User: The target is a nuclear transport factor 2 family protein from Sphingobacterium.

Target sequence: MKDQIFKLEKAYWTGMENHDLETVTNLTYFPCVLASKNGPRIMTEDDFKKVFEQAEGMEMKVNKIDDVKFHNASDEVAVIAYRIELMHKVKGEEVISKCACSSTWLKIENTWKCIQHAEADIELE

Starting binder: SLTPEEEELERELRRELIAYLREKGREEELGKVDLDKVIRELMEMVMEARAFPPRARPPRRNIIAAIARKYGLIPPRRRR

Predicted starting complex, target first:
Amino acid sequence: MKDQIFKLEKAYWTGMENHDLETVTNLTYFPCVLASKNGPRIMTEDDFKKVFEQAEGMEMKVNKIDDVKFHNASDEVAVIAYRIELMHKVKGEEVISKCACSSTWLKIENTWKCIQHAEADIELE
Amino acid sequence: SLTPEEEELERELRRELIAYLREKGREEELGKVDLDKVIRELMEMVMEARAFPPRARPPRRNIIAAIARKYGLIPPRRRR
């Protein structure tokens, strides 16, 4: 189960990198709960579509995912946590970020969907 | 012609950049650059970054670090 959920988590990030709204939407339970430095948010499918349209042309890449932790709370509930390093291009400049992330995955109708994602910024050195 | 909200953002970013450099012991490096130009670029970067999707948007501090590095206000990023 850990390997399955980690593959799904990576596919979510790949969908983000590729601006693949269909892939990310198919992996997401709506409404999805988000928490980050930008505050708590509950995102509907329509919210996601609007954000992806606004993000057209924006470039983000996943440089590294490591320090993976996994907890199978039940046959239908899995929690993954990991450290991620990202690169965003902002006005042509590379902006590097590191985060500790957690995602909760829920099995619905024999399909896993992400229902929650949280991020804690990690200081760069 | 900045909106009032954009004028407030510019003041915040100026304060934040100066505080960031003070924290790094590099505040005197500001005398080597056109600060108004740096702050305008920083504001444009922060406004553009708001368009990223909800996962892992770059924190403002990391954008500040990137522009500080661009203008030589802090040393290049340490690679492993």

Reply: None of these binders has been made or tested, so every structure and binding effect here is a prediction.

User: The first trial changes Lys70 to His in the binder's fourth helix. The lysine forms a salt bridge with target Glu93. What happens?

Reply: The mutation is predicted to impair binding. His70 hydrogen-bonds to Glu93, but a mostly neutral ring probably replaces a positive charge poorly. The starting design remains the incumbent.

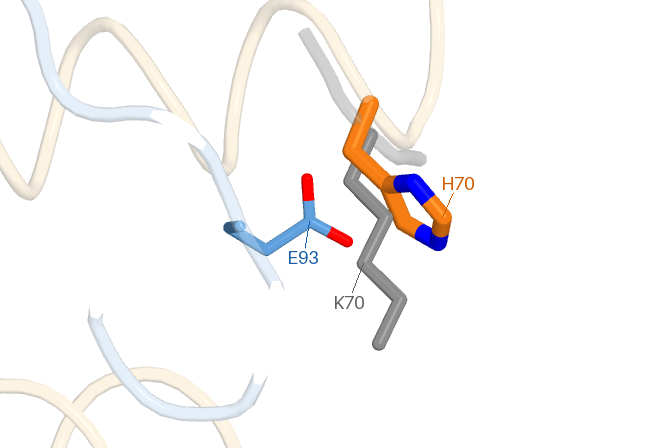
Lys70 to His beside target Glu93, with the old side chain gray, the new one orange and target residues blue. Each close-up shows one of several predicted models, with close polar atoms joined by dashes; the description keeps to bonds found in a majority of the models.

User: What about Ala51 to Ser in the third helix, where alanine rests against target Met58?

Reply: Predicted binding is impaired, so Ala51 stays. Serine only grazes target Gln54 and Ala55, and its hydroxyl may be hard to accommodate without a hydrogen-bond partner.

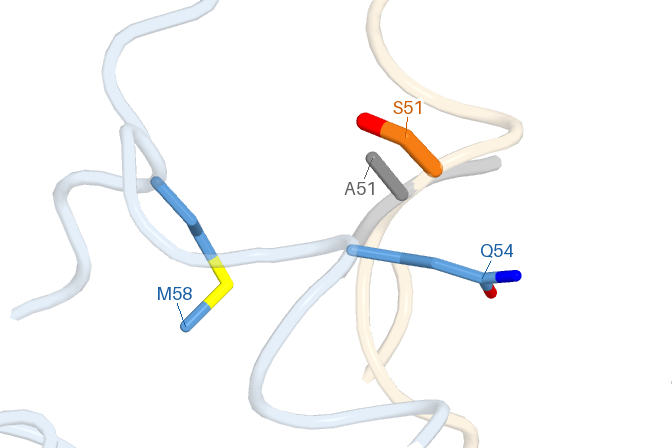
Ala51 to Ser, with target Gln54 and Met58.

User: Next come Asn62 to Phe and Arg77 to Lys. Asn62, in the fourth helix, hydrogen-bonds to target Ser97 and the Ile96 backbone. Arg77, in the tail, touches Ile96.

Reply: The pair is predicted to impair binding and is dropped. Phe62 spreads over target Ile96, Ser97, Lys98, Asp121 and Leu124, while Lys77 hardly reaches Ile96. Binder Ile63 loses target Val95, so the ring may displace the helix, though either mutation could be responsible.

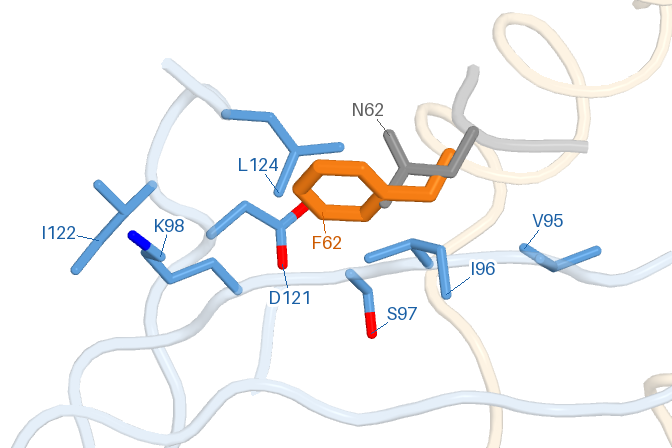
Asn62 to Phe, with target Ile96, Ser97, Lys98, Asp121 and Leu124.

User: Suppose Ala51 to Ser, beside target Met58, comes with Ala56 to Lys. Ala56 sits in the central loop, its backbone hydrogen-bonded to target His88.

Reply: This is predicted to impair binding severely, and both are discarded. No reliable bound arrangement emerges, so there are no contacts to read. Ser51 alone does less harm, suggesting that a long, charged side chain fits poorly at 56.

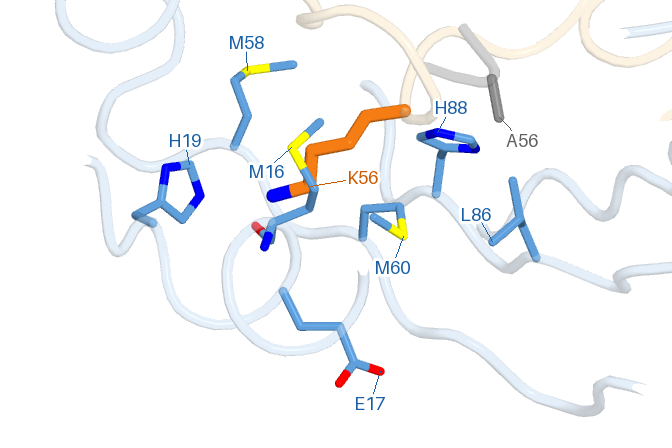
Ala56 to Lys, laid onto the earlier design's pose, with target Met16, Met60, Leu86 and His88.

User: And Glu44 to Asp with Lys70 to Arg? Glu44, in the third helix, brushes target Lys91, and Lys70 pairs with target Glu93.

Reply: Although both keep their charge, they are predicted to impair binding, and the incumbent stands. Asp44 touches Lys91 and Arg70 retains the salt bridge. Binder Ile63 slips off target Val95, but the contacts offer no clear explanation.

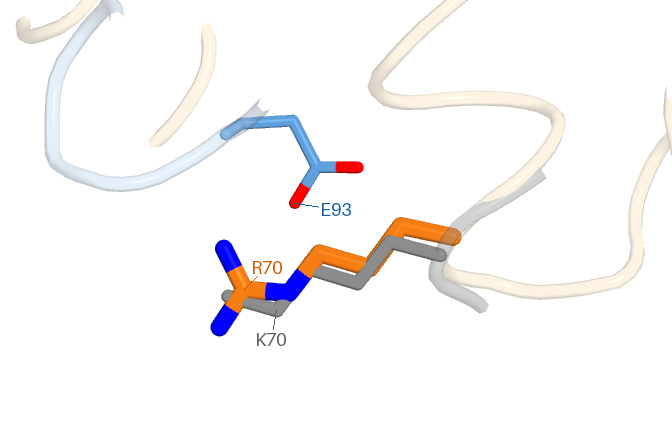
Lys70 to Arg, with target Glu93.

User: How do Ala51 to Gly and Arg77 to Tyr fare? The old residues touch target Met58 and Ile96, respectively.

Reply: Together they are predicted to improve binding, and this becomes the incumbent. Tyr77 lies against target Ile96 and Leu124 and hydrogen-bonds to Glu85, while Gly51 makes only glancing contact. A ring with a polar tip plausibly suits this mixed patch, but its contribution isn't isolated.

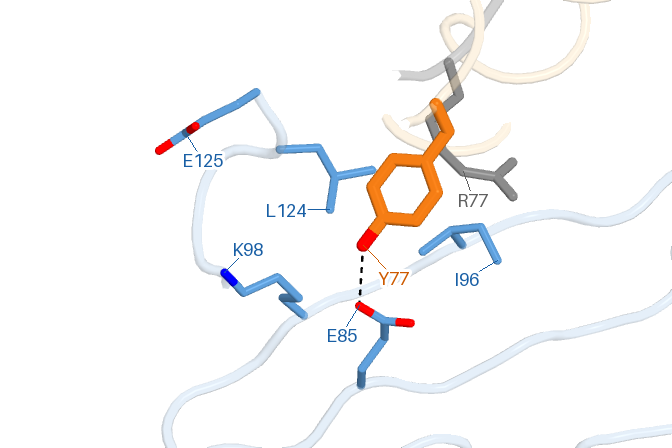
Arg77 to Tyr, with target Glu85, Ile96 and Leu124.

User: Now take Ala66 to Arg and Lys70 to Gly, both in the fourth helix. Ala66 sits on target Val95, and Lys70 pairs with Glu93.

Reply: Binding is predicted to be greatly impaired, so neither is kept. Arg66 takes over the Glu93 salt bridge and hydrogen-bonds to the target's Glu94 backbone, while Gly70 has no lasting contact. The relocated charge may be a poor substitute, or glycine may loosen the helix.

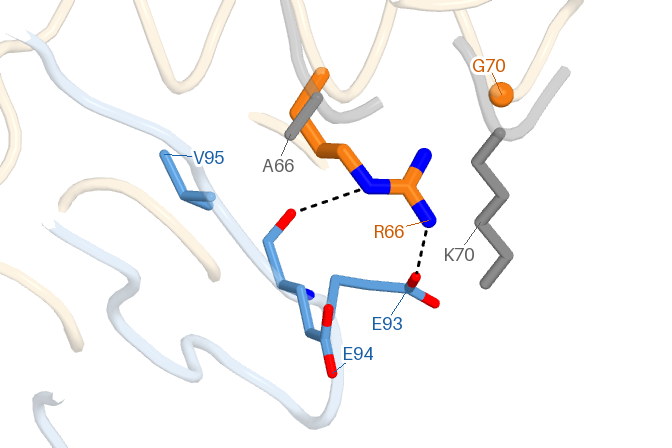
Ala66 to Arg and Lys70 to Gly, with target Glu93, Glu94 and Val95.

User: What of Pro53 to Gly with Asn62 to Ala? The loop proline contacts target Met16, Val51 and Ala55, and Asn62 hydrogen-bonds to target Ser97.

Reply: The prediction is improved binding, making this the new incumbent. Gly53 only skims Val51 and Ala55, and Ala62 rests on Ser97. Binder Pro54 gains target Phe48 and Phe52. Glycine may let the loop resettle, and alanine favors a helix, but their effects can't be separated.

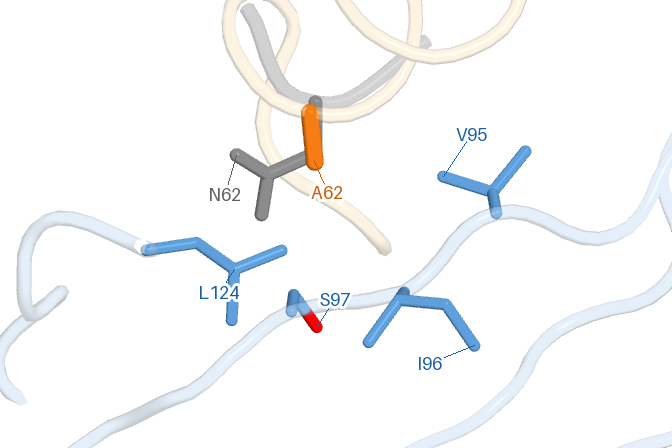
Asn62 to Ala, with target Val95, Ile96, Ser97 and Leu124.

User: Consider Arg55 to Asn and Arg57 to Val in the central loop. Arg55 forms a salt bridge with target Glu9 and contacts Tyr12, Trp13, Met16 and His117. Arg57 touches target Asn38.

Reply: Predicted binding is essentially unchanged, and the incumbent stays. The binder shifts, with Asn55 on target Val51 and Val57 barely reaching His88. Binder Phe52 trades target His88 and Val90 for Ala55 and Glu56, which may offset the losses.

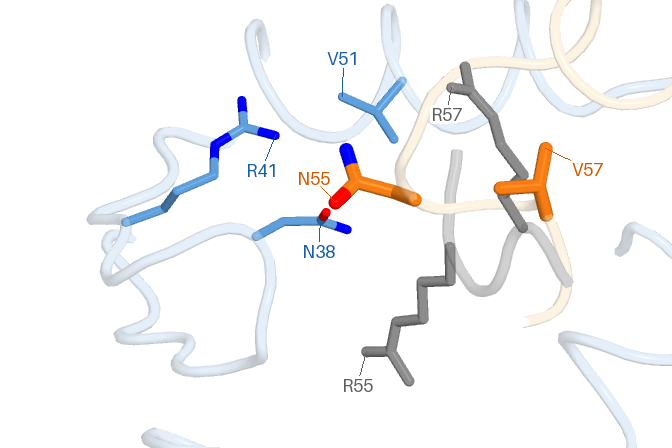
Arg55 to Asn and Arg57 to Val, the old binder laid onto the new pose, with target Asn38, Arg41 and Val51.

User: What about Lys70 to Tyr with Tyr77 to Phe? Lys70 pairs with target Glu93, while Tyr77 bonds to target Glu85 and covers Ile96 and Leu124.

Reply: They are predicted to impair binding sharply and are rejected. Tyr70 touches Glu93 without a salt bridge, and Phe77 keeps only Leu124. Losing polar links to both glutamates is a likely cause, in unknown shares.

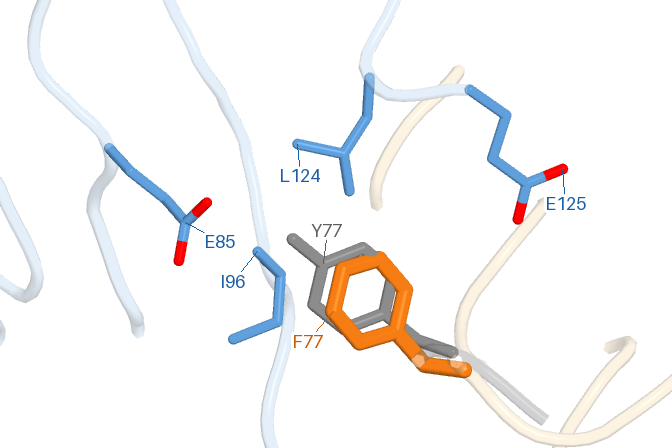
Tyr77 to Phe, with target Glu85, Ile96 and Leu124.

User: And Ala56 to Asn alone? Alanine now touches target Trp13, and its backbone hydrogen-bonds to His88 and Glu119.

Reply: Asparagine is predicted to impair binding, so alanine stays. Asn56 adds a hydrogen bond to His88 and reaches target Met60, but loses Trp13 and Glu119. The larger side chain probably nudges the backbone out of place.

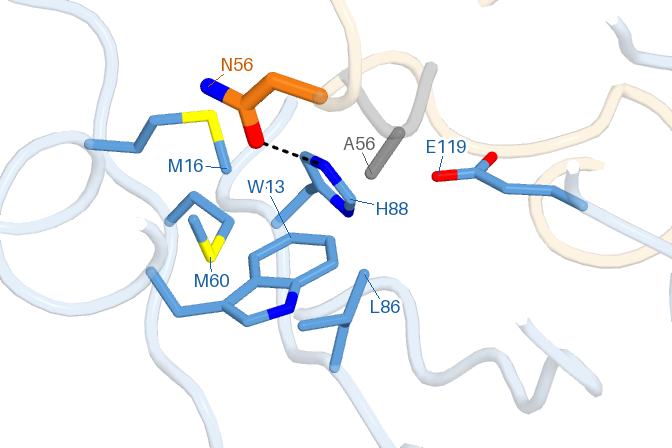
Ala56 to Asn, with target Trp13, Met60, His88 and Glu119.

User: The next trial is Pro58 to Ser. This loop proline lies against target His88.

Reply: Predicted binding is heavily impaired, and Pro58 is retained. Ser58 merely brushes target Asn38, and binder Ala56 loses both backbone hydrogen bonds, despite new salt bridges from binder Arg57 to target Glu119 and Asp121. Proline's rigid ring likely holds this stretch in position.

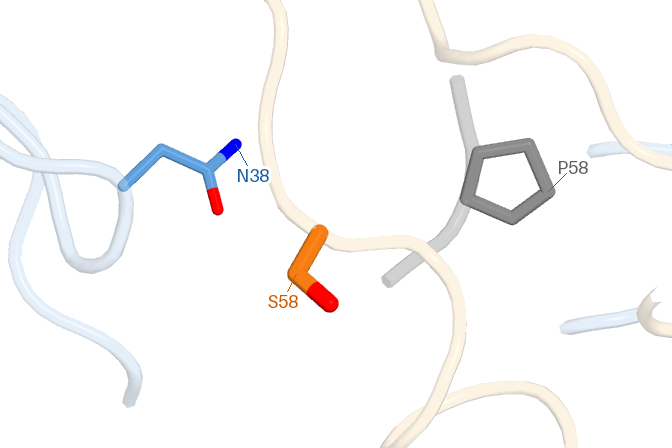
Pro58 to Ser, the old binder laid onto the new pose, with target Asn38.

User: How about Glu48 to Met and Arg69 to Phe? Glu48, in the third helix, touches target Val90 and holds Lys91 by a salt bridge and a bond to its backbone. Arg69, in the fourth, grazes target Leu124.

Reply: The pair is predicted to impair binding greatly and is set aside. Met48 keeps the packing but neither polar link, and Phe69 finds no stable partner. Lys91 probably favors an acidic neighbor, though an exposed phenylalanine could also hurt.

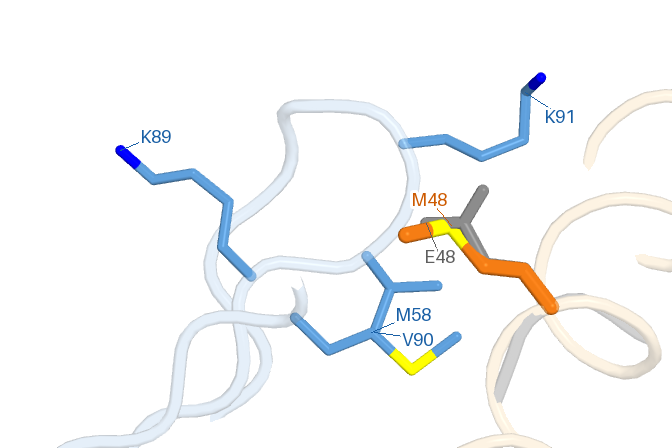
Glu48 to Met, with target Val90 and Lys91.

User: What does Arg79 to Asn do? This tail arginine lightly touches target Asn63, Glu85 and Ile96.

Reply: It leaves predicted binding about level and isn't adopted. Asn79 makes no persistent contact. Binder Tyr77 also loses target Leu124 and its bond to Glu85, so those contacts may not be essential.

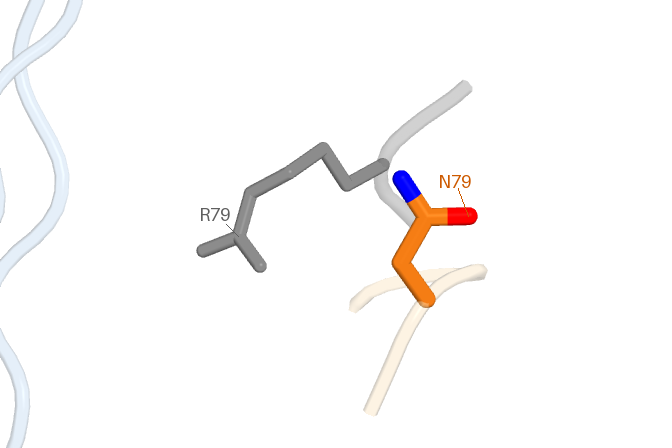
Arg79 to Asn, the old binder laid onto the new pose, with no target residue close enough to draw.

User: Next are Pro59 to Val and Ile63 to Leu. The loop proline contacts target Ser97 and Asp121, and Ile63, in the fourth helix, just reaches target Val95.

Reply: These are predicted to impair binding severely, so the incumbent holds. Val59 keeps only Asp121, while Leu63 packs against target Val90 and Val95. Binder Arg57 comes near the like-charged target Arg41. Losing proline may disturb the loop, though leucine could share the blame.

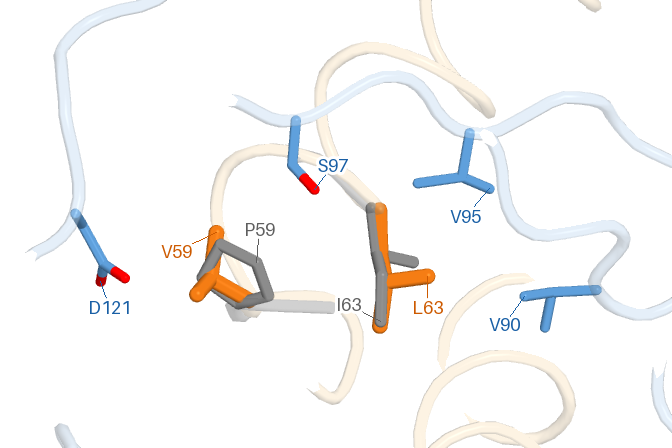
Pro59 to Val and Ile63 to Leu, with target Val90, Val95, Ser97 and Asp121.

User: And Ala56 to Val with Ala62 to Arg? Ala56 touches target Trp13 and bonds through its backbone to His88 and Glu119. Ala62 rests on target Ser97.

Reply: Impaired binding is predicted, and both alanines stay. Val56 keeps its bonds and adds target Leu86 and Cys99, while Arg62 forms a salt bridge with target Asp121. The added contacts don't explain the result, though bulk at either site may strain the fit.

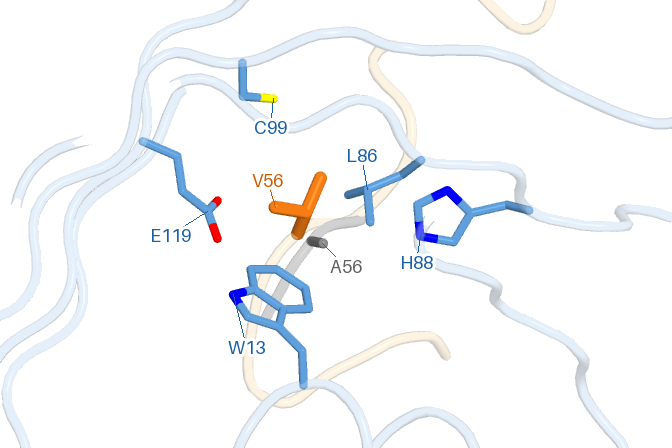
Ala56 to Val, with target Trp13, Leu86, His88, Cys99 and Glu119.

User: What about Arg55 to Gln, replacing the arginine that pairs with target Glu9 and contacts Tyr12, Trp13, Met16 and His117?

Reply: Glutamine is predicted to improve binding and joins the incumbent. The binder shifts, placing Gln55 on target Val51, while binder Phe52 leaves target His88 and Val90 for Ala55, Glu56 and Gly57. Burying arginine may have cost more than its salt bridge returned. The contacts don't show why the similar Asn55, paired with Val57, only breaks even.

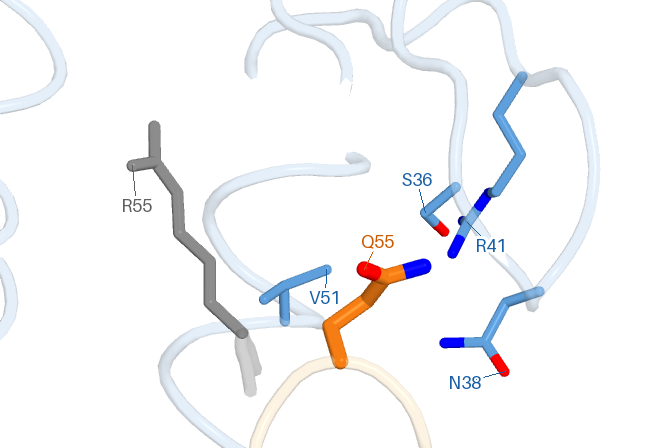
Arg55 to Gln, the old binder laid onto the new pose, with target Ser36, Asn38, Arg41 and Val51.

User: Then there is Pro54 to Arg. This loop proline's backbone now hydrogen-bonds to target Asn38.

Reply: A large impairment of binding is predicted, so Pro54 stays. The binder moves again, and Arg54 reaches target Glu9, Tyr12, Ser103 and His117, much as Arg55 once did. Binder Gly53 loses its backbone bond to target Gln54, and binder Phe52 loses Glu56 and Gly57. Arginine seems to pull the loop from a better arrangement.

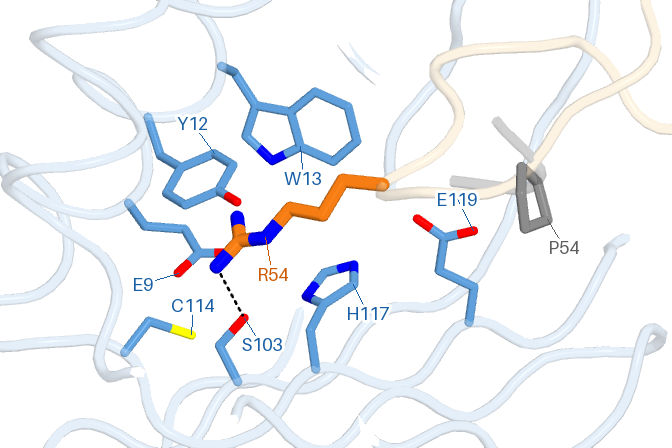
Pro54 to Arg, the old binder laid onto the new pose, with target Glu9, Tyr12, Ser103 and His117.

User: Which design is best overall?

Reply: It is the incumbent, carrying Ala51 to Gly, Pro53 to Gly, Arg55 to Gln, Asn62 to Ala and Arg77 to Tyr. Together these are predicted to improve binding greatly over the start, with a confidently modelled interface.

Final binder: SLTPEEEELERELRRELIAYLREKGREEELGKVDLDKVIRELMEMVMEARGFGPQARPPRRAIIAAIARKYGLIPPYRRR

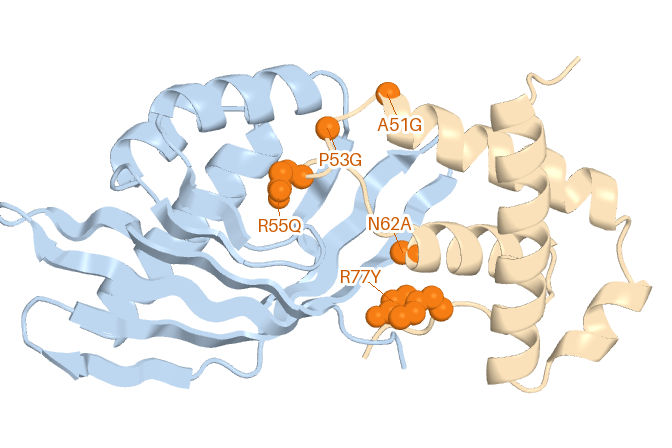
The whole final complex, with the target pale blue, the binder pale orange and side chains that differ from the start as orange spheres.

User: What does this target want from a binder?

Reply: The predictions favor a binder that covers target Val90 through Ser97 with two helices. Binder Met45 packs on Val90, Lys91 and Glu93, while Ala62, Ile63 and Ala66 lie along Ser97 and Val95. Acidic Glu48 faces target Lys91, and Lys70 pairs with target Glu93. In the tail, Tyr77 suits target Glu85, Ile96 and Leu124. Several of these preferences rest on paired mutations, and Met45 is never varied.

In the central loop, they favor small residues at 53 and 56, neutral glutamine at 55, and prolines at 54, 58 and probably 59. This arrangement lays binder Phe52 over target Ala55 to Met58 and allows backbone hydrogen bonds to target Asn38, Gln54 and His88.

The predictions disfavor serine at 51, larger side chains at 56 and probably 62, replacing Lys70, and trading those prolines for extra salt bridges.